The target is the ribonuclease P protein component from Betaproteobacteria.

Target sequence: MAVAGVDLGFRSEHRLRKTDEFSSVFAFRKTLRGKHFNLLHRPNSAATARIGLVIAKKFVRSAVNRNLIRRIVRESFRLSRSKLPQSDIVVRVSVRMDTPDRHVLRAEIDELFARLT

Starting minibinder sequence: MSEESIEEIRERIVENLEEYIELRASLQRKFEKILEELAEEIKNAKSKEELKELRDEAKFYISVMEDVFETVVEDYKELLKV

Co-folded model of the target and the binder:
Amino acid sequence: MAVAGVDLGFRSEHRLRKTDEFSSVFAFRKTLRGKHFNLLHRPNSAATARIGLVIAKKFVRSAVNRNLIRRIVRESFRLSRSKLPQSDIVVRVSVRMDTPDRHVLRAEIDELFARLT
Amino acid sequence: MSEESIEEIRERIVENLEEYIELRASLQRKFEKILEELAEEIKNAKSKEELKELRDEAKFYISVMEDVFETVVEDYKELLKV
């Protein structure tokens, strides 16, 4: 389970694992903005899309809620992955959320991933 | 029976500290480069609208940097628990 709101890696082929991979996405300076999430992205040379998450504790205090958000984003990514371009993607929570609404967040992240296709 | 030896604990702590040091330095360098690029673009901005957009982008990346560093610090605090 990821600690402290940043998931610096997934399993090998679908996760960003190293600092340089995260920072390379940031340095590309391409962002899609939603109401609760920013989706930063960069084309990669890997065989598939890869994802990382940034969920700062100052925005989502409860570890239970941070884990809920991770599950929502990862499930949407898993279901979208075959349609996504070969890109490294960082999903960042951008607003304070004391009571995340699962259905609202899922609809938003699905739409953000669809905008990349 | 499968408790970690003192030597294994020492190695894990040292490795985590070394990894933290390298990660923090690498992240700092990368965010500095992003902000330096934005500073150059701001110096060359020709309109108030462009300047405002670049200022807002710089504020955005400062916020991203804060969020990432907070999370990295919390991750390594947790990894250093024995």

Every structure and binding outcome described here is a computed prediction, not a measurement.

## Design 1

Q: Binder Val14 makes no lasting target contact, while Val68 rests against target Phe26 and Val54. Is p.Val14Ala/p.Val68Ala predicted to bind worse than the starting design?

A: No, better, and it becomes the template, the best design so far on which new substitutions are made. Ala68 only grazes the same partners, and Ala14 has none. Binder Ser26 gains a hydrogen bond to target Ser23, binder Arg29 a salt bridge to target Asp20, and binder Lys30 a contact with target Ser24, though binder Phe60 leaves target Leu40. Less bulk at 68 may let the binder settle differently, but neither substitution is tested alone.

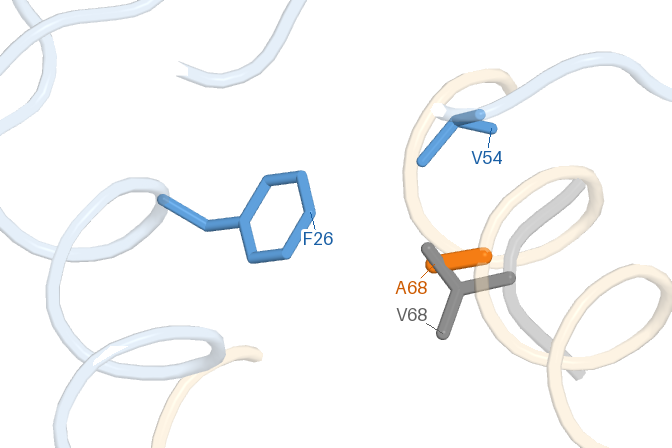
Binder p.Val68Ala beside target Phe26 and Val54, with the old side chain gray, the new one orange and target residues blue. Only one of the repeated predictions is pictured each time, with dashes for its possible hydrogen bonds; the text counts only contacts that most of the models share.

## Design 2

Q: Binder Ser63 just brushes target Arg92. Would p.Ser63Tyr be a stronger or a weaker candidate for binding?

A: Much weaker, the prediction suggests, with no reliable bound arrangement. A tyrosine ring may not fit beside target Arg92, which binder Val64 and Asp67 also engage.

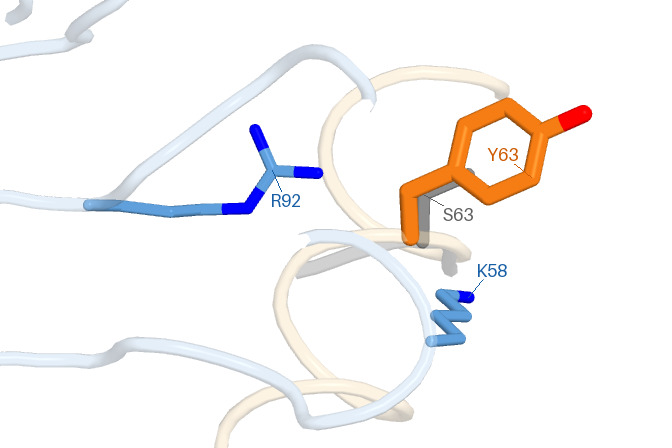
Binder p.Ser63Tyr with target Lys58 and Arg92.

## Design 3

Q: Binder Glu22 grazes target Thr19, and Glu57 and Glu66 form salt bridges with target Arg29 and Lys58, respectively. Binder Asp67 touches target Ala56 and pairs with Lys58 and Arg92. Does p.Glu22Asp/p.Glu57Ile/p.Glu66Asp/p.Asp67Arg improve predicted binding?

A: No, it makes predicted binding far worse, and the complex cannot be modelled with confidence. Removing the charge at 57 and reversing it at 67 probably suits this basic surface poorly.

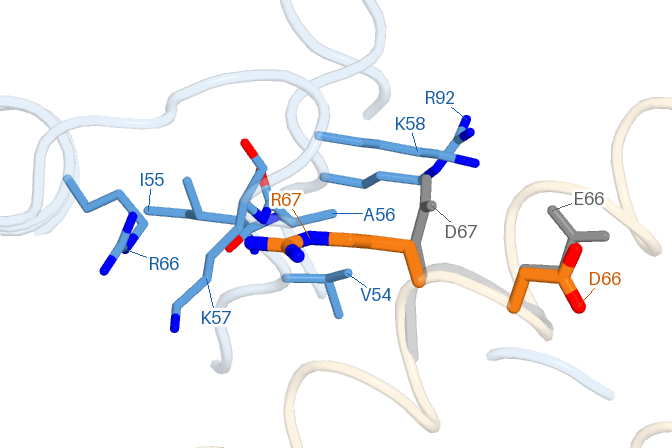
Binder p.Glu66Asp/p.Asp67Arg, laid onto the template's pose, near target Ala56, Lys58 and Arg92.

## Design 4

Q: Binder Glu22 lightly touches target Thr19, and binder Glu66 pairs with target Lys58. Would p.Glu22Val/p.Glu66Arg be expected to bind less well than the template?

A: Yes, far less well, and its placement on the target is uncertain. Arginine at 66 could turn attraction to target Lys58 into repulsion, although Val22 may contribute.

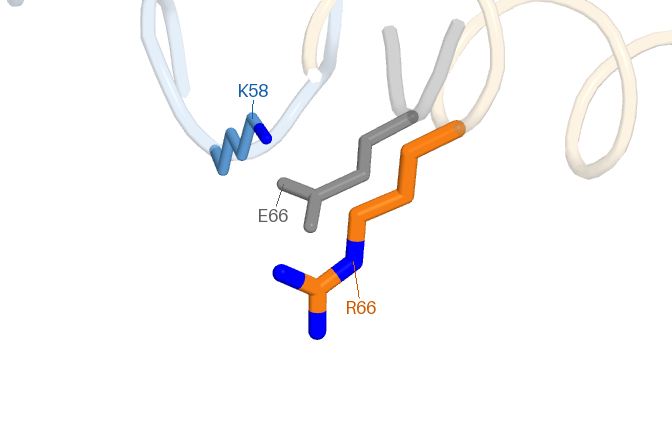
Binder p.Glu66Arg beside target Lys58.

## Design 5

Q: Binder Glu41 forms a salt bridge with target Arg29, and binder Ala68 skims target Phe26 and Val54. What is the expected affinity change for p.Glu41Trp/p.Ala68Tyr?

A: A large decrease, with no dependable model of the complex. Tryptophan cannot keep the salt bridge, and tyrosine may crowd a site where alanine suffices. Either could be responsible.

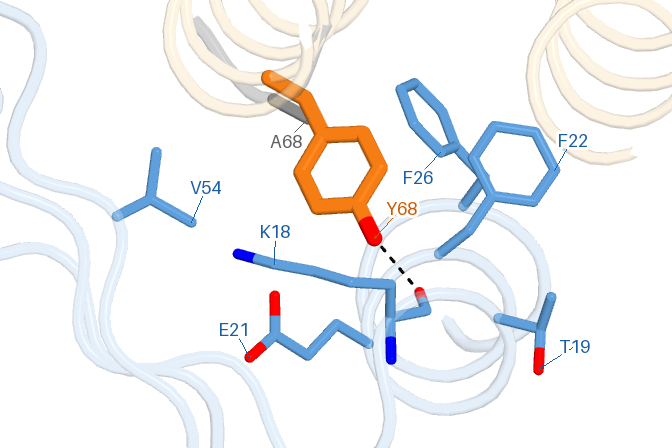
Binder p.Ala68Tyr among target Phe22, Phe26 and Val54.

## Design 6

Q: Binder Phe31 lies against target Phe26. Binder Glu70 touches target Ala56 and Lys57, hydrogen-bonding to the latter's backbone. Is p.Phe31His/p.Glu70Pro predicted to bind worse than the template?

A: Yes, far worse, and no convincing binding mode emerges. Histidine is a more polar partner for the target's ring, while proline cannot make glutamate's hydrogen bond and may kink the second helix.

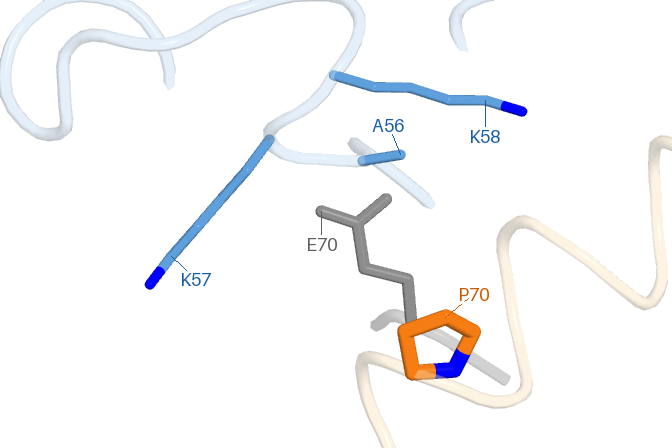
Binder p.Glu70Pro beside target Ala56, Lys57 and Lys58.

## Design 7

Q: Binder Ile34, in the first helix, contacts target Phe26, Ala27 and Arg29. Would p.Ile34Val be a stronger or a weaker candidate?

A: Stronger, by the prediction, and it becomes the template. Val34 keeps target Ala27 and Arg29 but no longer reaches Phe26. A slightly smaller hydrophobic side chain may fit more comfortably, though the contacts alone do not explain the gain.

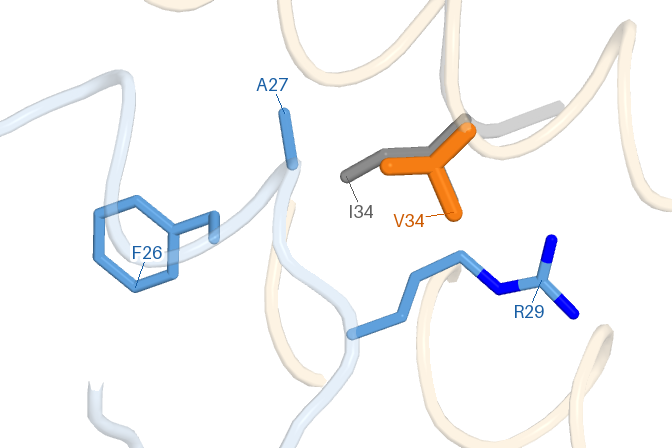
Binder p.Ile34Val with target Phe26, Ala27 and Arg29.

## Design 8

Q: Binder Phe31 meets target Phe26, and binder Glu37 pairs with target Arg29. Binder Phe60 covers target Thr31, Arg33 and Asn38, and binder Asp75 touches target Gly5 and Val6. Does p.Phe31Tyr/p.Glu37Arg/p.Phe60Met/p.Asp75Leu improve predicted binding?

A: No, the prediction is far worse and yields no trustworthy complex. Arginine at 37 would face a like charge, and methionine lacks the flat ring at 60, but the four effects cannot be separated.

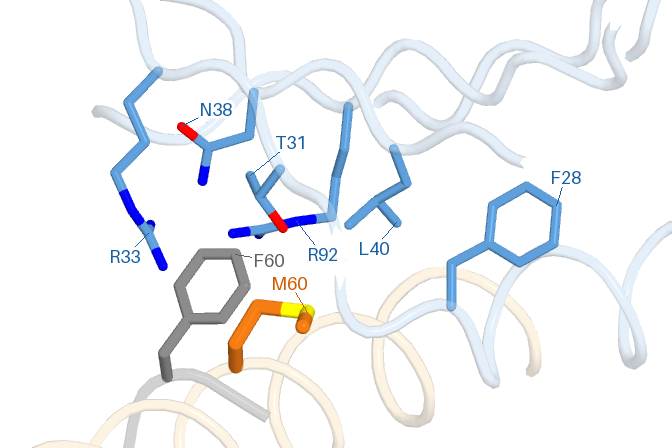
Binder p.Phe60Met near target Thr31, Arg33, Asn38 and Leu40.

## Design 9

Q: Binder Tyr61 leans on target Arg29, while binder Ile21, Lys33 and Val73 have no regular target partners. Would p.Ile21Lys/p.Lys33Gln/p.Tyr61Phe/p.Val73Ala be expected to bind less well than the template?

A: No, it is expected to bind better, and all four substitutions carry forward. Phe61 keeps the contact with target Arg29, so the hydroxyl seems dispensable. Binder Gln33 brushes target Ala27, binder Ala68 now sits against target Phe26, and Lys21 and Ala73 stay clear. These small shifts do not reveal which substitution helps.

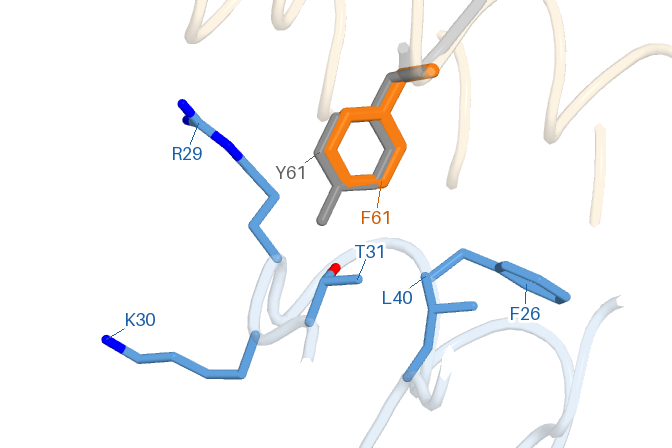
Binder p.Tyr61Phe near target Phe26, Arg29 and Leu40.

## Design 10

Q: Binder Ser26 hydrogen-bonds to target Asp20 and Ser23. What is the expected affinity change for p.Ser26Leu?

A: A decrease. Leu26 touches target Thr19 and Asp20 but cannot make the hydroxyl's hydrogen bonds, and binder Arg29 loses its salt bridge to target Asp20. Hydrophobic contact appears to be a poor replacement for this polar network.

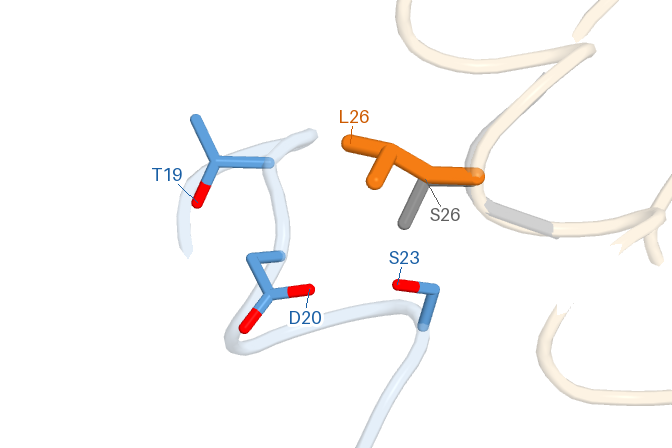
Binder p.Ser26Leu with target Thr19, Asp20 and Ser23.

## Design 11

Q: Binder Leu38 touches target Arg29, and binder Ala68 touches target Phe26. Binder Asp67 and Glu70 flank target Ala56, the former pairing with target Lys58 and Arg92 and the latter bonding to the Lys57 backbone. Is p.Leu38Gln/p.Asp67Phe/p.Ala68Tyr/p.Glu70Trp predicted to bind worse than the template?

A: Yes, far worse, without a credible bound structure. Three large rings within one helical turn probably crowd the interface, while removing acids that suit the target's basic loop.

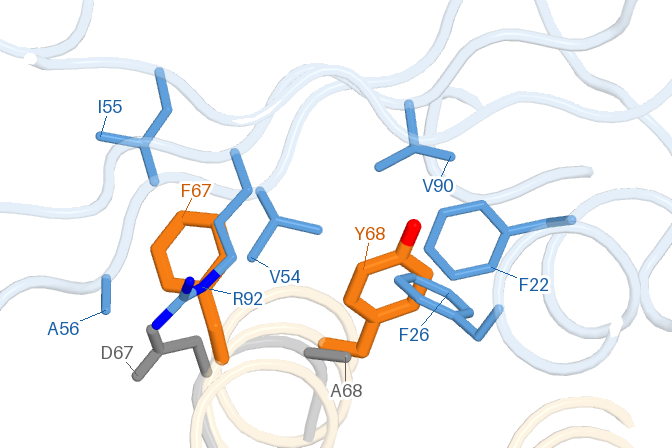
Binder p.Asp67Phe/p.Ala68Tyr, laid onto the template's pose, near target Phe26, Val54, Ala56 and Arg92.

## Design 12

Q: Binder Leu23 rests on target Thr19, and binder Val34 on target Ala27 and Arg29. Would p.Leu23Val/p.Val34Glu be a stronger or a weaker candidate?

A: Much weaker, as modelled. Val23 touches target Lys18 and Thr19, while Glu34 trades valine's partners for target Phe26. Binder Ser26 loses its hydrogen bonds and binder Leu27 leaves target Ser23. New contacts, including binder Phe60 with target Leu40 and binder Phe61 with target Phe26, do not compensate. A charge against the target's ring is the likelier problem, though Val23 may share the blame.

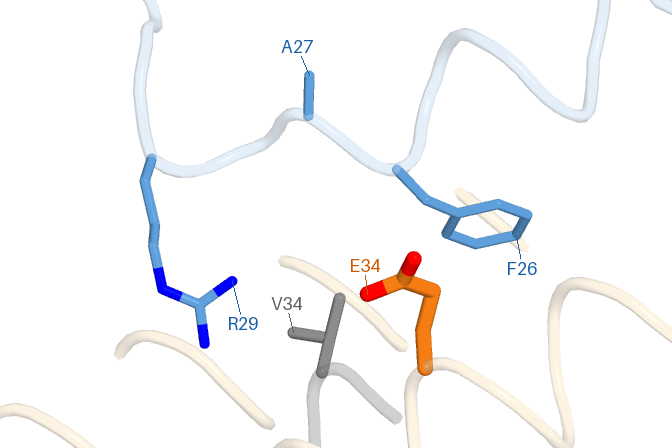
Binder p.Val34Glu with target Phe26, Ala27 and Arg29.

## Design 13

Q: Binder Glu19 has no stable partner, Leu27 spans target Phe22, Ser23 and Phe26, and Val64 contacts target Phe26 and Arg92. Binder Glu70 touches target Ala56 and bonds to the Lys57 backbone. Does p.Glu19Arg/p.Leu27Val/p.Val64Ile/p.Glu70Gln improve predicted binding?

A: No, predicted binding is far worse. Val27 reaches only target Ser23, and Gln70 loses its hold on the target. Ile64 keeps valine's partners, and Arg19 finds none. Also gone are the links from binder Ser26 to target Ser23, binder Arg29 to target Asp20, and binder Phe61 to target Arg29. The shorter side chain at 27 and the missing charge at 70 are plausible causes.

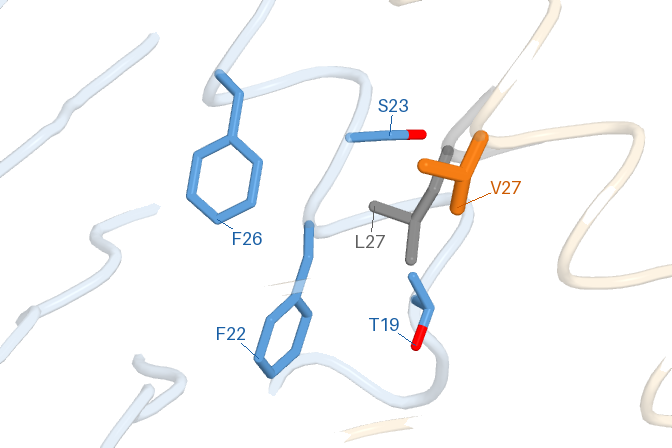
Binder p.Leu27Val near target Phe22, Ser23 and Phe26.

## Design 14

Q: Neither binder Ala14 nor Ala73 consistently touches the target. Would p.Ala14Pro/p.Ala73Ser be expected to bind less well than the template?

A: No, about as well, and the template stays. Neither new residue engages the target, which probably explains the tolerance, although proline within a helix is ordinarily a risk to folding.

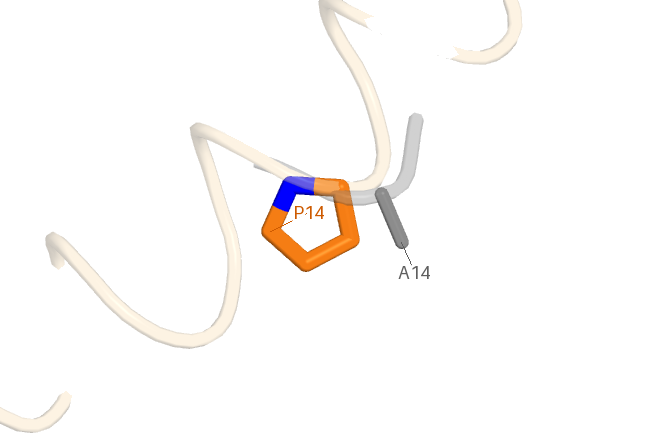
Binder p.Ala14Pro, with no target residue close enough to draw.

## Design 15

Q: Binder Ile9 lies off the interface, and binder Leu23 touches target Thr19. What is the expected affinity change for p.Ile9Lys/p.Leu23Phe?

A: None to speak of, so neither substitution is kept. Lys9 remains out of contact. Phe23 reaches target Leu8, Thr19 and Phe22, but binder Leu27 loses target Phe22. The larger ring may simply take over a contact its neighbor was making.

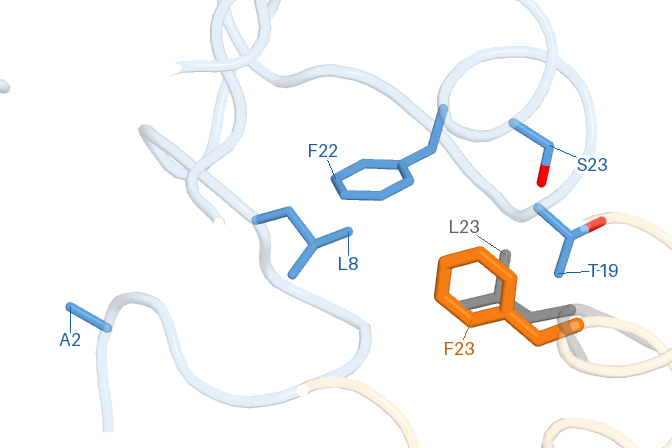
Binder p.Leu23Phe near target Leu8, Thr19 and Phe22.

## Design 16

Q: Binder Glu37 pairs with target Arg29, and binder Phe60 lies across target Thr31, Arg33 and Asn38. Is p.Glu37Asp/p.Phe60Leu predicted to bind worse than the template?

A: Yes, far worse. Asp37 only grazes target Arg29, and Leu60 retains just target Thr31. Binder Lys30, Phe31 and Phe61 lose target Ser24, Phe26 and Arg29, respectively. Both substitutions look conservative, but keeping charge or hydrophobicity apparently is not enough when reach is lost.

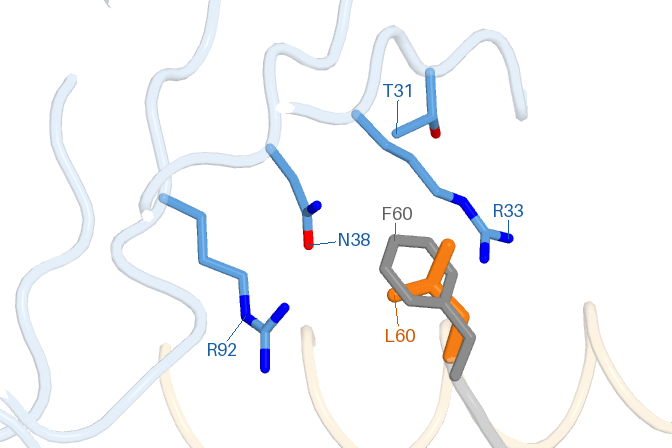
Binder p.Phe60Leu with target Thr31, Arg33 and Asn38.

## Design 17

Q: Binder Glu41 and Glu57 pair with target Arg29, and binder Val64 meets target Phe26 and Arg92. Binder Asp67 touches target Ala56 and bridges Lys58 and Arg92. Would p.Glu41Tyr/p.Glu57Gln/p.Val64Asp/p.Asp67Leu be a stronger or a weaker candidate?

A: Far weaker in the prediction, which cannot place the binder reliably. Three salt-bridging acids disappear and a charge arrives beside target Phe26, any of which could hurt.

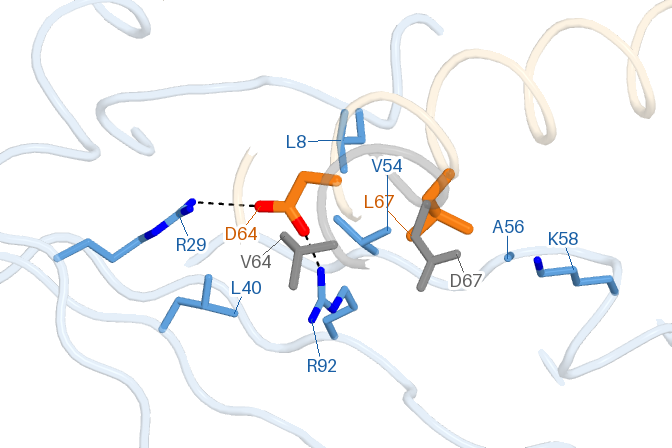
Binder p.Val64Asp/p.Asp67Leu near target Val54, Lys58 and Arg92.

## Design 18

Q: Binder Leu23 contacts target Thr19, while binder Leu35 has no persistent target contact. Does p.Leu23Ile/p.Leu35Phe improve predicted binding?

A: Yes, and both substitutions are kept. Ile23 touches target Lys18 as well as Thr19, and binder Phe61 gains target Leu40. Phe35 stays off the target but might adjust packing between the binder's helices. Valine at 23 also reaches target Lys18 in design 12, so that contact alone does not ensure a gain.

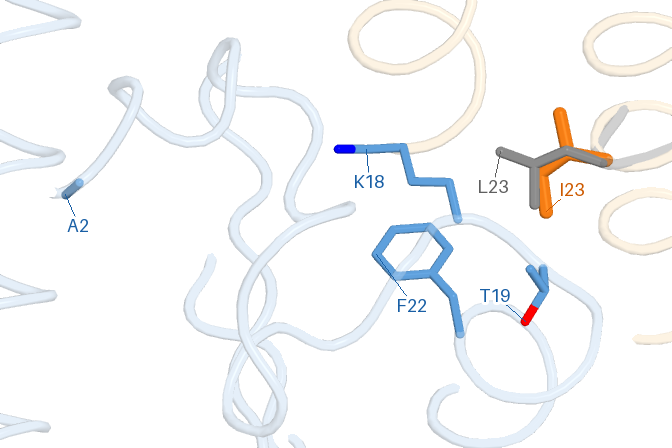
Binder p.Leu23Ile near target Lys18, Thr19 and Phe22.

## What the predictions favor

Design 18 is the best overall, with a confidently modelled interface and far better predicted binding than the start. It carries p.Val14Ala/p.Ile21Lys/p.Leu23Ile/p.Lys33Gln/p.Ile34Val/p.Leu35Phe/p.Tyr61Phe/p.Val68Ala/p.Val73Ala.

Final sequence: MSEESIEEIRERIAENLEEYKEIRASLQRKFEQVFEELAEEIKNAKSKEELKELRDEAKFFISVMEDAFETVAEDYKELLKV

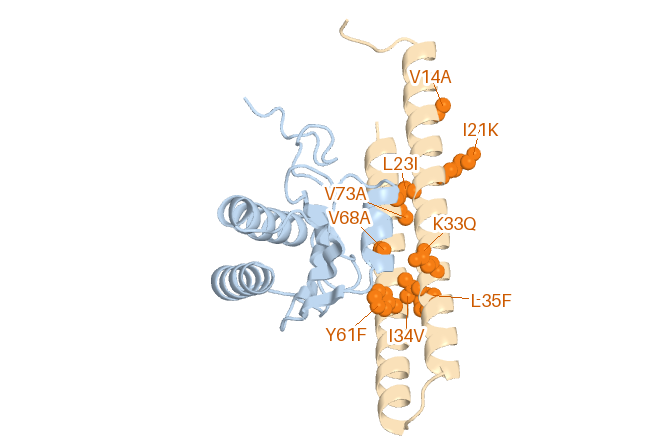
The final complex, with the target pale blue, the binder pale orange and side chains that differ from the start shown as orange spheres.

The predictions favor a closely fitted hydrophobic center. Binder Leu27, Phe31, Val64 and Ala68 surround target Phe26, and valine does better than isoleucine at nearby binder position 34. Aromatic rings at binder 60 and 61 cover the target's strands around Thr31, Arg33, Asn38 and Leu40. At the edge, binder position 23 accommodates leucine, isoleucine or phenylalanine against target Thr19.

Around this center, they favor acids facing the target's basic residues. Binder Glu37, Glu41 and Glu57 pair with target Arg29, which binder Leu38 also touches. Binder Glu66 and Asp67 pair with target Lys58, and Asp67 with Arg92 too. Binder Glu70 and Glu74 engage target Lys57, and binder Asp75 meets target Lys18. Target Asp20 calls for the opposite treatment: a small hydrogen-bonding serine at binder 26, supported by binder Arg29 and Lys30.

The predictions argue against large rings at binder 63 and 68, leucine at 26, charges at 34 and 64, shorter side chains at 27, 37 and 60, and neutralizing or reversing the salt-bridging acids. Of these warnings, only tyrosine at 63 and leucine at 26 rest on single substitutions; the others are inferred from designs that change several positions at once.